Editing an antibody Fv against a YhcH/YjgK/YiaL family protein

The target is a YhcH/YjgK/YiaL family protein from Opitutaceae.

Target sequence: MIFDTLANARRYAGLHPGFDASFDYLRRFDHATPDGRHDIDGDRIYALVQSYETRPAEAPDKFFETHRRYIDIQYLVAGEEAIPCVPAARLTTQQTYDAQRDLLLYTDCMHETPALSEFCPGDFAIYFPEDAHKPGCTLRPGHSANVRKIVIKIAV

Starting Fv, numbered sequentially along each chain: VH: QVQLQQWGAGLLKPSETLSLTCAVYGGSFSRAAFSWIRQPPGKGLEWIGEIGYSGSPYYNPSLKSRVTISVDTSKNQFSLKLSSVTAADTAVYYCARAARLKNGYLTDNWGQGTLVTVSS VL: DVVMTQSPLSLPVTPGEPASISCRSSQSLENPSGLSLLDWYLQKPGQSPQLLIYLASNRASGVPDRFSGSGSGTDFTLKISRVEAEDVGVYYCMQTLKYLYTFGQGTKVEIK

Here is the predicted structure of the unmutated complex.
């Protein structure tokens, strides 16, 4: 997994042919863009513009997740967010892979502290299929935040 | 089996402090949320607030100035205090635990309920 | 606040017949993972509420398969394929996406 600011994105562009178009979309993003799906290159590359409130990482609705068909670039537009990340090989799957959502959920059967990315506006992370990540977590205990985020889905 | 048992005084005068305790048997506090919910007689359910094992509570904004939820991890207990009660606080009060099962799926368990009556 | 609206509020049934309860939220209940944070509870007479359905469509442990949940976003439905006498009580939907967790008004299911 990668965690950096958009200003440094060029150093990662060579890792996948879809990354240049993805970073260009983020640099040109218009804050008036409505929430929902926006295609960059059909189903190969698309953006999900999202708004939600953060929850504690221990909340019962918070899961580590992976995606099989897509790489995530998660970019924070507004607010604050924490995203724990663990190699999926260290976790036990919770349920069968959901092909319609491209989603595999994991149990928190770990004894180790996850790598924690603390997002400010302008930060991004890249999650590959082996990166189990837990989106939407509160950064500061007791302080839920309203988040605006772009998740770019890039076909592997 | 996870079971919740709750206790506390059921009859209060106006301006007193409601105090209820809920004990959790057969389950841990880790990776769980502990909640208080109330139900006025003949009415629907109202969420009061929740707390995780870390001790950071979240409250219904309409009650926030009067409510305290706390956890005692050494006893596997959590509690509700509601200050300055009025007749409008008359309700059955429930404690509840929401957690993941060993397989990671969600479950919850509720206490038996405590009728709290505030005299008019 | 997320307002949860149930219909109908009263549902007289005959045993053996199907029943359906609607729940509508004032805003989407999808979390960042695409999961709908909508639960269904049954409160039988004189009892505490019990979980029937979580994440819109998953039956809780021990819940008979005649109960099913469906829907996403803002519109959700609980169905009972064949109502039994033990299914009487008040059904509530609840959202847990936003911290002021909110319930629907309840649907009272009773035998005609």
């Amino acid at each position: 997994m990668i965690f950096d600011t958009l200003a440094n994105a060029r150093r990662y562009a060579g890792l996948h042919p879809g990354f240049d178009a993805s970073f260009d979309y983020l640099r040109r993003f218009d804050h008036a863009t409505p929430d929902g799906r926006h295609d960059i290159d059909g189903d190969r590359i698309y953006a999900l513009v999202q708004s939600y409130e953060t929850r504690p990482a221990e909340a019962p609705d918070k899961f580590f997740e992976t995606h099989r068909r897509y790489i995530d670039i998660q970019y924070l537009v507004a607010g604050e967010e924490a995203i724990p990340c663990v190699p999926a090989a260290r976790l036990t799957t919770q349920q069968t892979y959901d092909a319609q959502r491209d989603l595999l959920l994991y149990t928190d059967c770990m004894h180790e502290t996850p790598a924690l990315s603390e997002f400010c506006p302008g930060d991004f992370a890249i999650y590959f299929p082996e990166d189990a990540h837990k989106p939407g977590c509160t950064l500061r205990p007791g302080h839920s935040a309203n988040v605006r985020k772009i998740v770019i889905k890039i076909a592997v | 089996q996870v079971q919740l048992q709750q206790w506390g005084a059921g009859l209060l005068k106006p301006s007193e402090t409601l105090s209820l305790t809920c004990a959790v048997y057969g389950g841990s506090f880790s990776r769980a949320a502990f909640s208080w919910i109330r139900q006025p007689p003949g009415k629907g359910l109202e969420w009061i607030g929740e707390i995780g094992y870390s001790g950071s509570p979240y409250y219904n904004p309409s009650l926030k100035s009067r409510v305290t939820i706390s956890v005692d991890t050494s006893k596997n207990q959590f509690s509700l205090k509601l200050s300055s009660v009025t007749a409008a606080d008359t309700a059955v009060y429930y404690c509840a635990r929401a957690a993941r099962l060993k397989n990671g799926y969600l479950t919850d368990n509720w206490g038996q309920g405590t009728l709290v009556t505030v005299s008019s | 606040d997320v307002v949860m609206t149930q219909s109908p509020l009263s549902l007289p049934v005959t045993p053996g017949e199907p029943a359906s309860i609607s729940c509508r939220s004032s805003q989407s209940l999808e979390n960042p993972s695409g999961l709908s944070l909508l639960d269904w509870y049954l409160q039988k007479p004189g009892q505490s509420p019990q979980l029937l359905i979580y994440l819109a469509s998953n039956r809780a442990s021990g819940v008979p398969d005649r109960f099913s949940g469906s829907g996403s976003g803002t519109d959700f439905t609980l169905k009972i394929s064949r109502v039994e006498a033990e299914d009487v009580g008040v059904y509530y939907c609840m959202q847990t996406l936003k911290y002021l967790y909110t319930f629907g008004q309840g649907t009272k299911v009773e035998i005609k």

Every structure and every effect on binding described here is a computer prediction, not a measurement.

What does light-chain Leu37Lys do to the starting design?

Computed binding goes up, and this mutant becomes the template, the design on which further edits are made. The leucine in CDR-L1 rests against target Asp61. Lysine keeps that contact and adds a salt bridge, which seems to outweigh its closeness to the positive charge of target Arg55. That arginine also gains a salt bridge with heavy-chain Glu50, while light-chain Leu35 trades target Phe63 for Arg101.

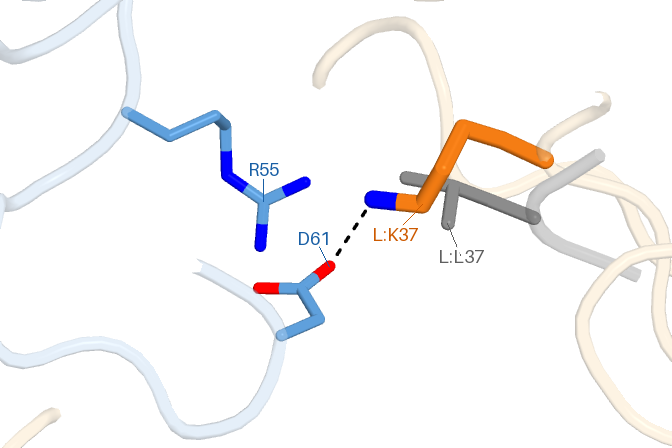
Light-chain Leu37Lys beside target Arg55 and Asp61, with the old side chain gray, the new one orange and target residues blue. Only one of the repeated predictions is pictured each time, with dashes for its possible hydrogen bonds; some don't hold up in repeat predictions, and the text doesn't count them.

How does heavy-chain Leu106Ile fare?

It is far inferior by the score, so leucine stays. In the template this CDR-H3 residue lies against target Pro60 and Asp61, but with isoleucine the Fv cannot be placed reliably. The two side chains are equal in size and similarly nonpolar, which suggests that isoleucine's branch next to the backbone is the wrong shape for this spot.

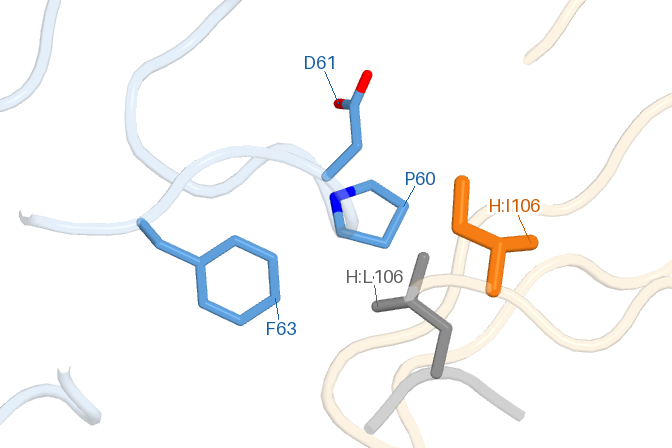
Heavy-chain Leu106Ile with target Pro60, Asp61 and Phe63.

What comes of heavy-chain Ala99His?

The result is a large predicted loss, and the edit is dropped. Either residue at this CDR-H3 position only grazes target Pro60, but the surroundings change. Heavy-chain Tyr105 settles against target Pro60, Asp61 and Phe63, while heavy-chain Leu106 leaves Pro60. Heavy-chain Glu50 loses its salt bridge to target Arg55, and heavy-chain Tyr58 its packing against target Gly142. The bulkier ring probably rearranges the loop at the expense of existing contacts.

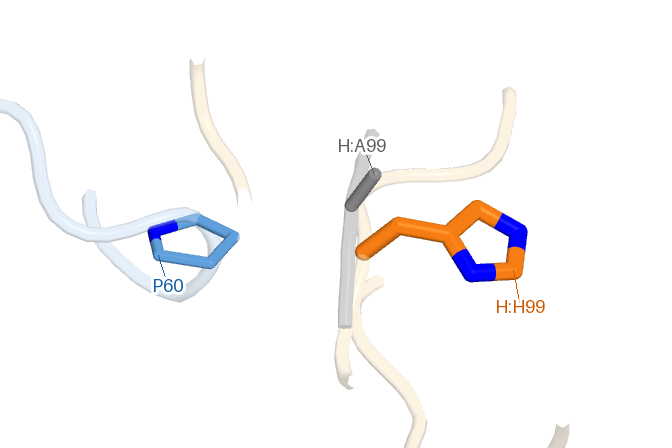
Heavy-chain Ala99His next to target Pro60.

What happens with light-chain Ser33Arg?

Computed binding goes down sharply, and the template is unchanged. The serine in CDR-L1 hydrogen-bonds to target Glu65. Arginine could in principle pair with that glutamate, yet no dependable complex emerges. A likely reading is that the site has room for a short hydroxyl group but not a long side chain, however suitable its charge.

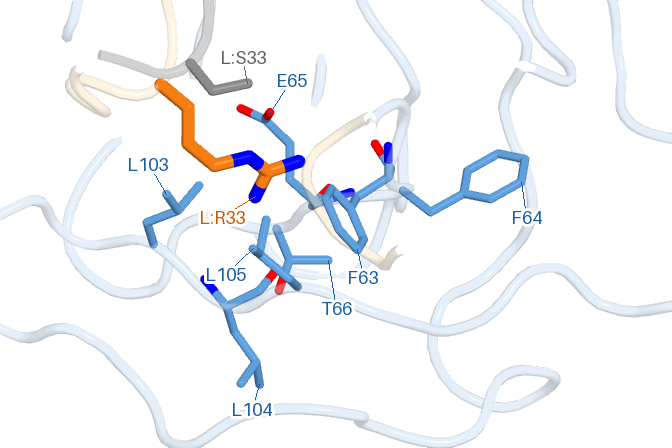
Light-chain Ser33Arg laid onto the template's pose, among target Phe63, Glu65, Leu103 and Leu105.

And light-chain Ser33Val?

This too brings a large predicted loss and is set aside. Valine is much closer to serine in size, but it is branched and has no hydroxyl to offer target Glu65. The mutant's position on the target is uncertain, so the missing hydrogen bond is only a plausible cause.

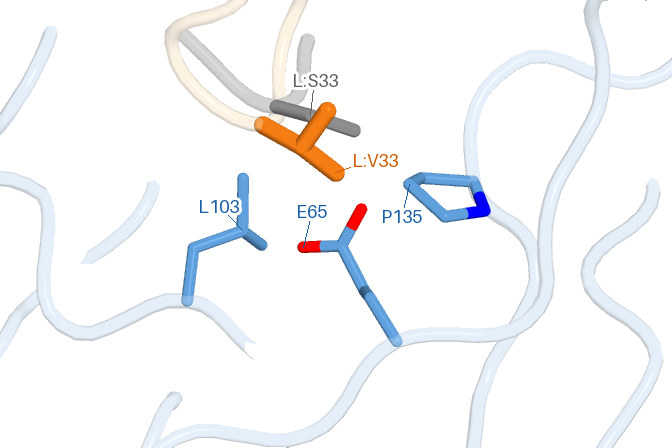
Light-chain Ser33Val overlaid on the template's pose, with target Glu65, Leu103 and Pro135.

Where does heavy-chain Arg31Thr lead?

It leads to a steep fall in computed binding, so arginine is retained. In the template this CDR-H1 residue forms a salt bridge with target Asp108, whereas the threonine mutant finds no convincing way to sit on the target. Threonine is short, branched and neutral, and this edit cannot separate the loss of reach from the loss of charge.

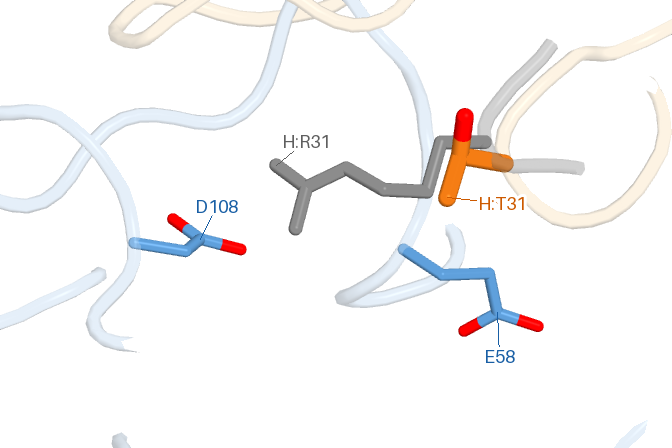
Heavy-chain Arg31Thr placed on the template's pose, near target Glu58 and Asp108.

What is the effect of light-chain Lys98Glu?

The mutant is far inferior by the score and is not kept. The CDR-L3 lysine only brushes target Glu53 and Asn146, and the mutant yields no trustworthy structure, so contacts explain little. Repulsion between the new glutamate and target Glu53 is one possibility, since charges act on each other without touching.

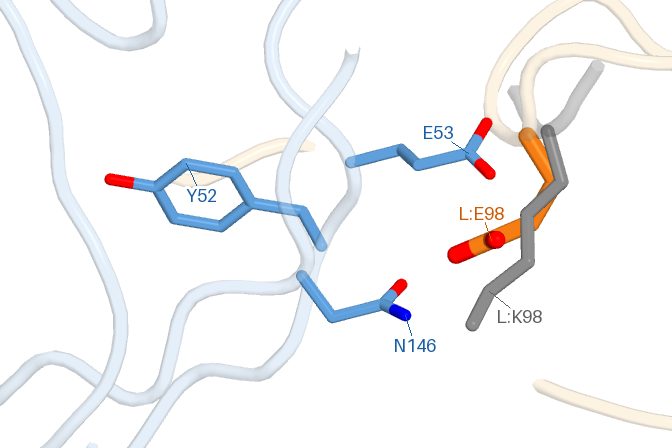
Light-chain Lys98Glu laid onto the template's pose, with target Tyr52, Glu53 and Asn146.

How does the pair heavy-chain Ser56Asp/Ala99Ile compare with the template?

It gives a large predicted loss, and neither edit goes forward. In CDR-H2, Ser56 skims target Pro141 and Gly142, and aspartate skims only Gly142. Isoleucine at 99, like alanine, hardly meets target Pro60. Elsewhere, heavy-chain Ser54 loses its hydrogen bond to target Glu58, heavy-chain Tyr58 stops packing against target Pro56 and Gly142, and heavy-chain Tyr105 moves onto target Pro60 and Asp61. The resemblance to Ala99His hints at crowding around position 99, though the aspartate may contribute.

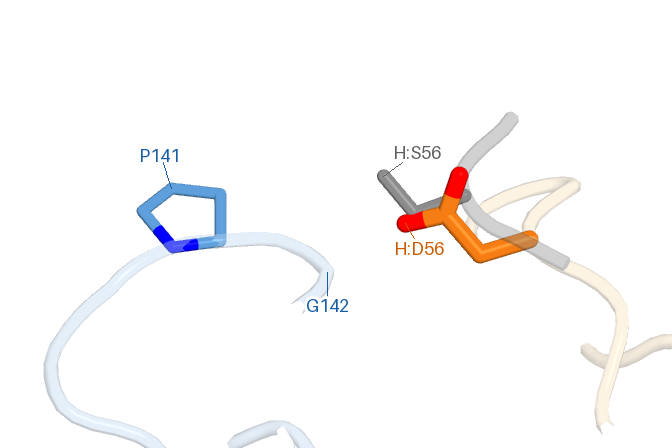
Heavy-chain Ser56Asp beside target Pro141 and Gly142.

What does heavy-chain Arg100Phe change?

Computed binding goes down, and the template stands. This CDR-H3 arginine lies against target Pro60 and Phe63, hydrogen-bonds to the backbone of Lys62 and forms a salt bridge with Asp108. Phenylalanine instead nestles among target Phe63, Gln95, Leu105 and Thr107, and the Fv shifts. Heavy-chain Tyr105 gains packing, while heavy-chain Ser54, Tyr58 and Leu106 each give up some contact. The ring's new packing apparently cannot replace the polar anchoring of arginine.

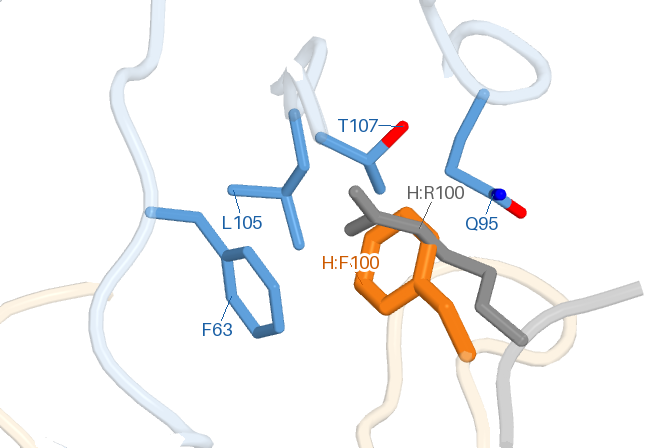
Heavy-chain Arg100Phe, with the old binder laid onto the new pose, among target Phe63, Gln95, Leu105 and Thr107.

What about heavy-chain Ser54Lys?

It is superior by the score and becomes the template, which now carries this edit and light-chain Leu37Lys. The CDR-H2 serine hydrogen-bonds to target Glu58, and lysine lies against the same residue instead. No salt bridge appears in the model, but a positive side chain beside an acidic one may still help through general electrostatic attraction.

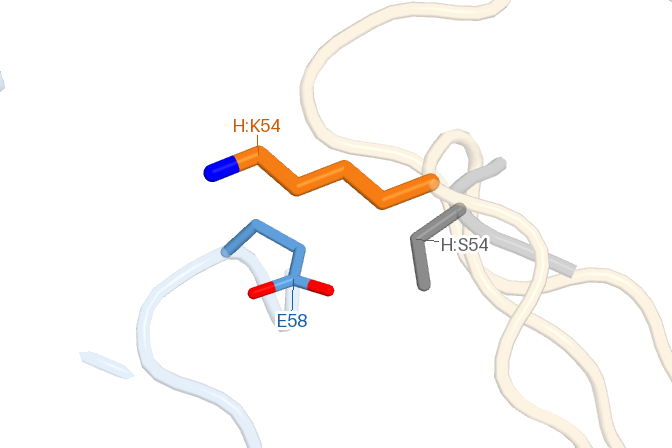
Heavy-chain Ser54Lys next to target Glu58.

How does light-chain Gly34Leu/Leu35Gln turn out?

Computed binding is about level, and the template is left alone. Position 34 in CDR-L1 hydrogen-bonds to target Arg101 through its backbone, and the bond survives the switch to leucine. At 35, leucine's packing against target Arg101 and Leu103 gives way to glutamine's faint contact with those residues and Leu105. Both edits may be harmless, or their effects may cancel.

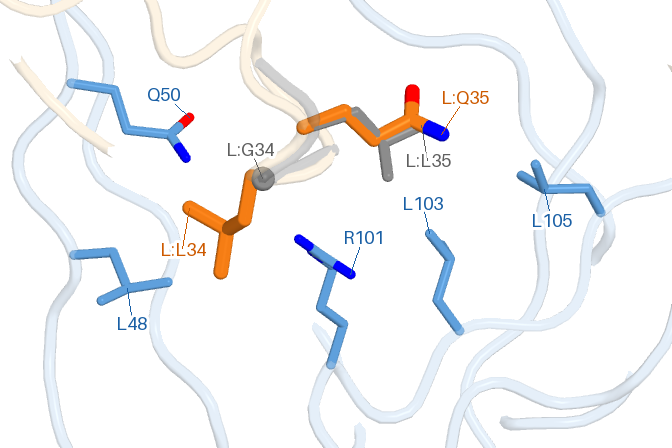
Light-chain Gly34Leu/Leu35Gln with target Leu48, Gln50, Arg101, Leu103 and Leu105.

What follows from heavy-chain Ala98Arg?

There is no clear predicted gain or loss, so alanine remains. This CDR-H3 alanine scarcely reaches target Pro60, whereas arginine rests against it. The position evidently accepts a long side chain, but proline offers no partner for the charge, which may be why the added contact earns nothing.

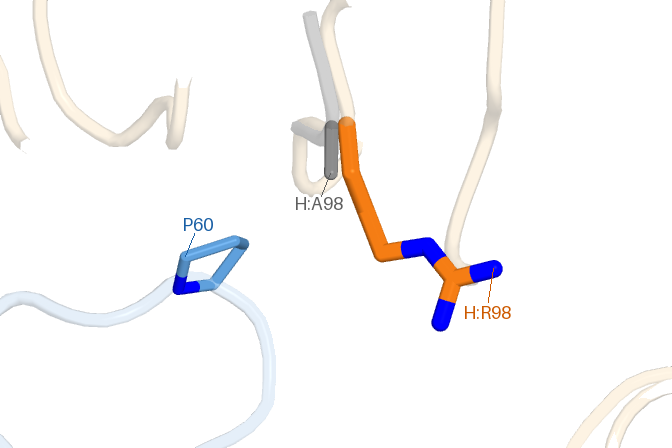
Heavy-chain Ala98Arg beside target Pro60.

How does light-chain Ser33Tyr perform?

By the score it is far inferior, and it is discarded. Serine's hydrogen bond to target Glu65 is replaced by no reliable arrangement at all. Tyrosine has a hydroxyl too, but holds it at the far end of a large ring. Taken with arginine and valine, this suggests that the site needs both small size and a hydrogen-bond donor near the backbone.

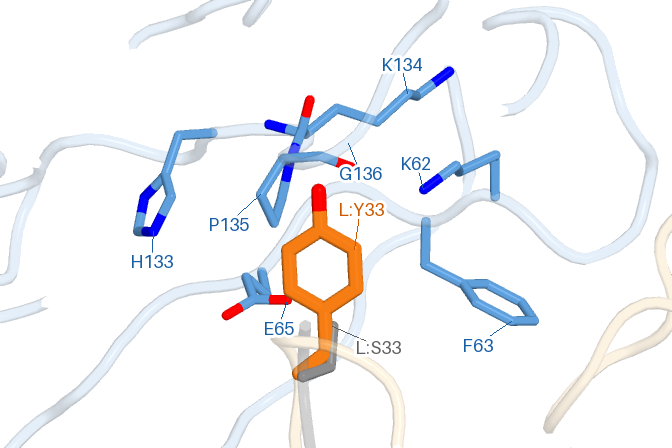
Light-chain Ser33Tyr overlaid on the template's pose, near target Phe63, Glu65, His133 and Pro135.

What results from heavy-chain Tyr58Ser/light-chain Leu35Pro?

Computed binding drops a long way, and both edits are left behind. In the template, the CDR-H2 tyrosine covers target Pro56 and Gly142 and hydrogen-bonds to the backbone of Gly142, while the leucine leans on target Arg101 and Leu103. The mutant has no well-defined placement. Serine removes a broad ring and proline may distort CDR-L1, so either or both could be responsible.

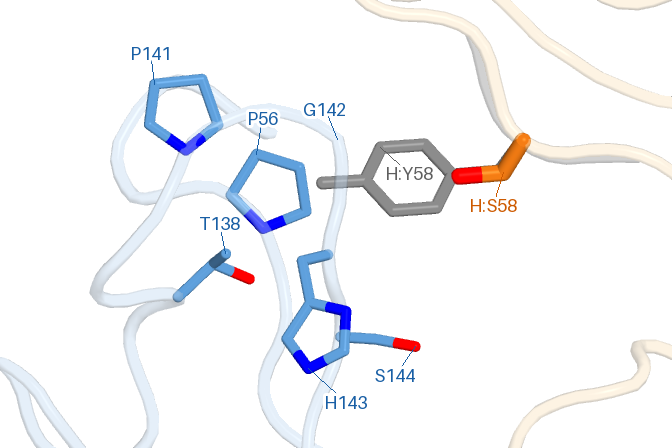
Heavy-chain Tyr58Ser placed on the template's pose, with target Pro56, Pro141, Gly142 and Ser144.

What does heavy-chain Ser56Val/light-chain Asn31Asp bring?

It brings a predicted gain, and both edits enter the template. Valine, like the serine it replaces, sits against target Pro141, and its nonpolar surface may suit the proline ring better. Light-chain position 31 has no lasting target contact with either side chain, yet its CDR-L1 neighbors adjust. Light-chain Leu35 moves from target Arg101 and Leu103 to Phe63 and Leu105, and light-chain Pro32 loses a backbone hydrogen bond to target Gln50. Heavy-chain Arg31 also comes to rest on target Cys109. Neither edit is tested alone, so neither can take the credit.

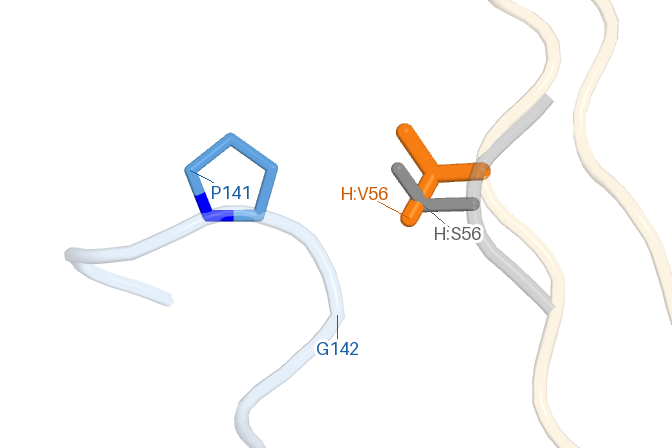
Heavy-chain Ser56Val beside target Pro141 and Gly142.

How does heavy-chain Arg31Tyr fare?

It is about equal by the score, and the template keeps arginine. In this template the arginine lies against target Cys109, without its earlier salt bridge to Asp108. Tyrosine makes only glancing contact with target Glu58, Pro60 and Cys109. Positive charge therefore seems dispensable here. The contrast with threonine may reflect a preference for a large side chain, although the templates differ.

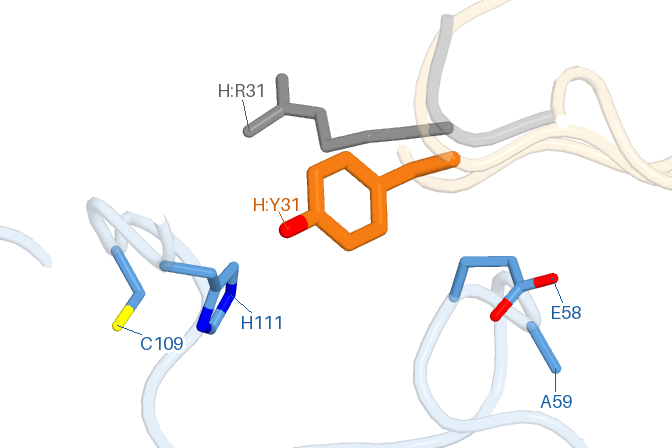
Heavy-chain Arg31Tyr with target Glu58, Ala59, Cys109 and His111.

Which design comes out best overall?

The best carries heavy-chain Ser54Lys/Ser56Val and light-chain Asn31Asp/Leu37Lys. It shows a large predicted gain over the starting Fv, and its interface is modelled with confidence.

Final sequence: VH: QVQLQQWGAGLLKPSETLSLTCAVYGGSFSRAAFSWIRQPPGKGLEWIGEIGYKGVPYYNPSLKSRVTISVDTSKNQFSLKLSSVTAADTAVYYCARAARLKNGYLTDNWGQGTLVTVSS VL: DVVMTQSPLSLPVTPGEPASISCRSSQSLEDPSGLSKLDWYLQKPGQSPQLLIYLASNRASGVPDRFSGSGSGTDFTLKISRVEAEDVGVYYCMQTLKYLYTFGQGTKVEIK

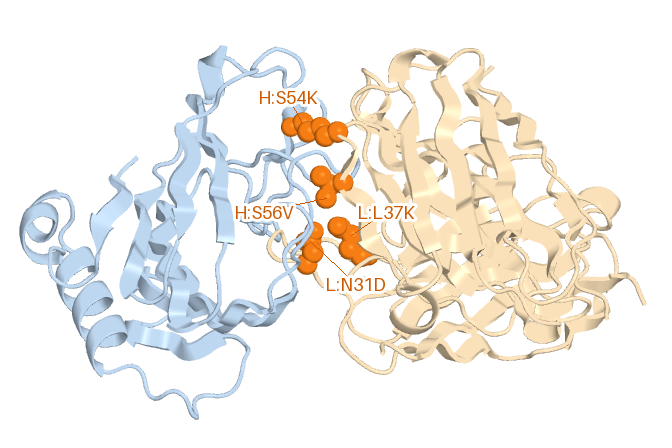
The whole final complex, with the target pale blue, the binder pale orange and side chains that differ from the start as orange spheres.

What does this target want from a binder?

The predictions favor a close fit around the target loop from Arg55 to Phe63, with positive side chains beside its acidic residues: light-chain Lys37 at target Asp61 and heavy-chain Lys54 at target Glu58. Target Arg55 is held by heavy-chain Glu50, the light-chain Thr96 backbone, and light-chain Tyr99 and Tyr101, although no edit tests those positions. Around target Pro60, the favored heavy-chain residues are leucine at 106 for its shape and arginine at 100 for packing combined with hydrogen bonds to the target backbone.

Beyond that loop, the predictions favor a small hydroxyl side chain at light-chain 33, facing target Glu65. They also favor tyrosine at heavy-chain 58 and valine at heavy-chain 56, against target Gly142 and Pro141 respectively, though that evidence comes from paired edits.

They disfavor bulk at heavy-chain 99, isoleucine at heavy-chain 106, phenylalanine at heavy-chain 100, threonine at heavy-chain 31, larger residues at light-chain 33 and an acidic residue at light-chain 98. Even a position that hardly meets the target can matter greatly to computed binding.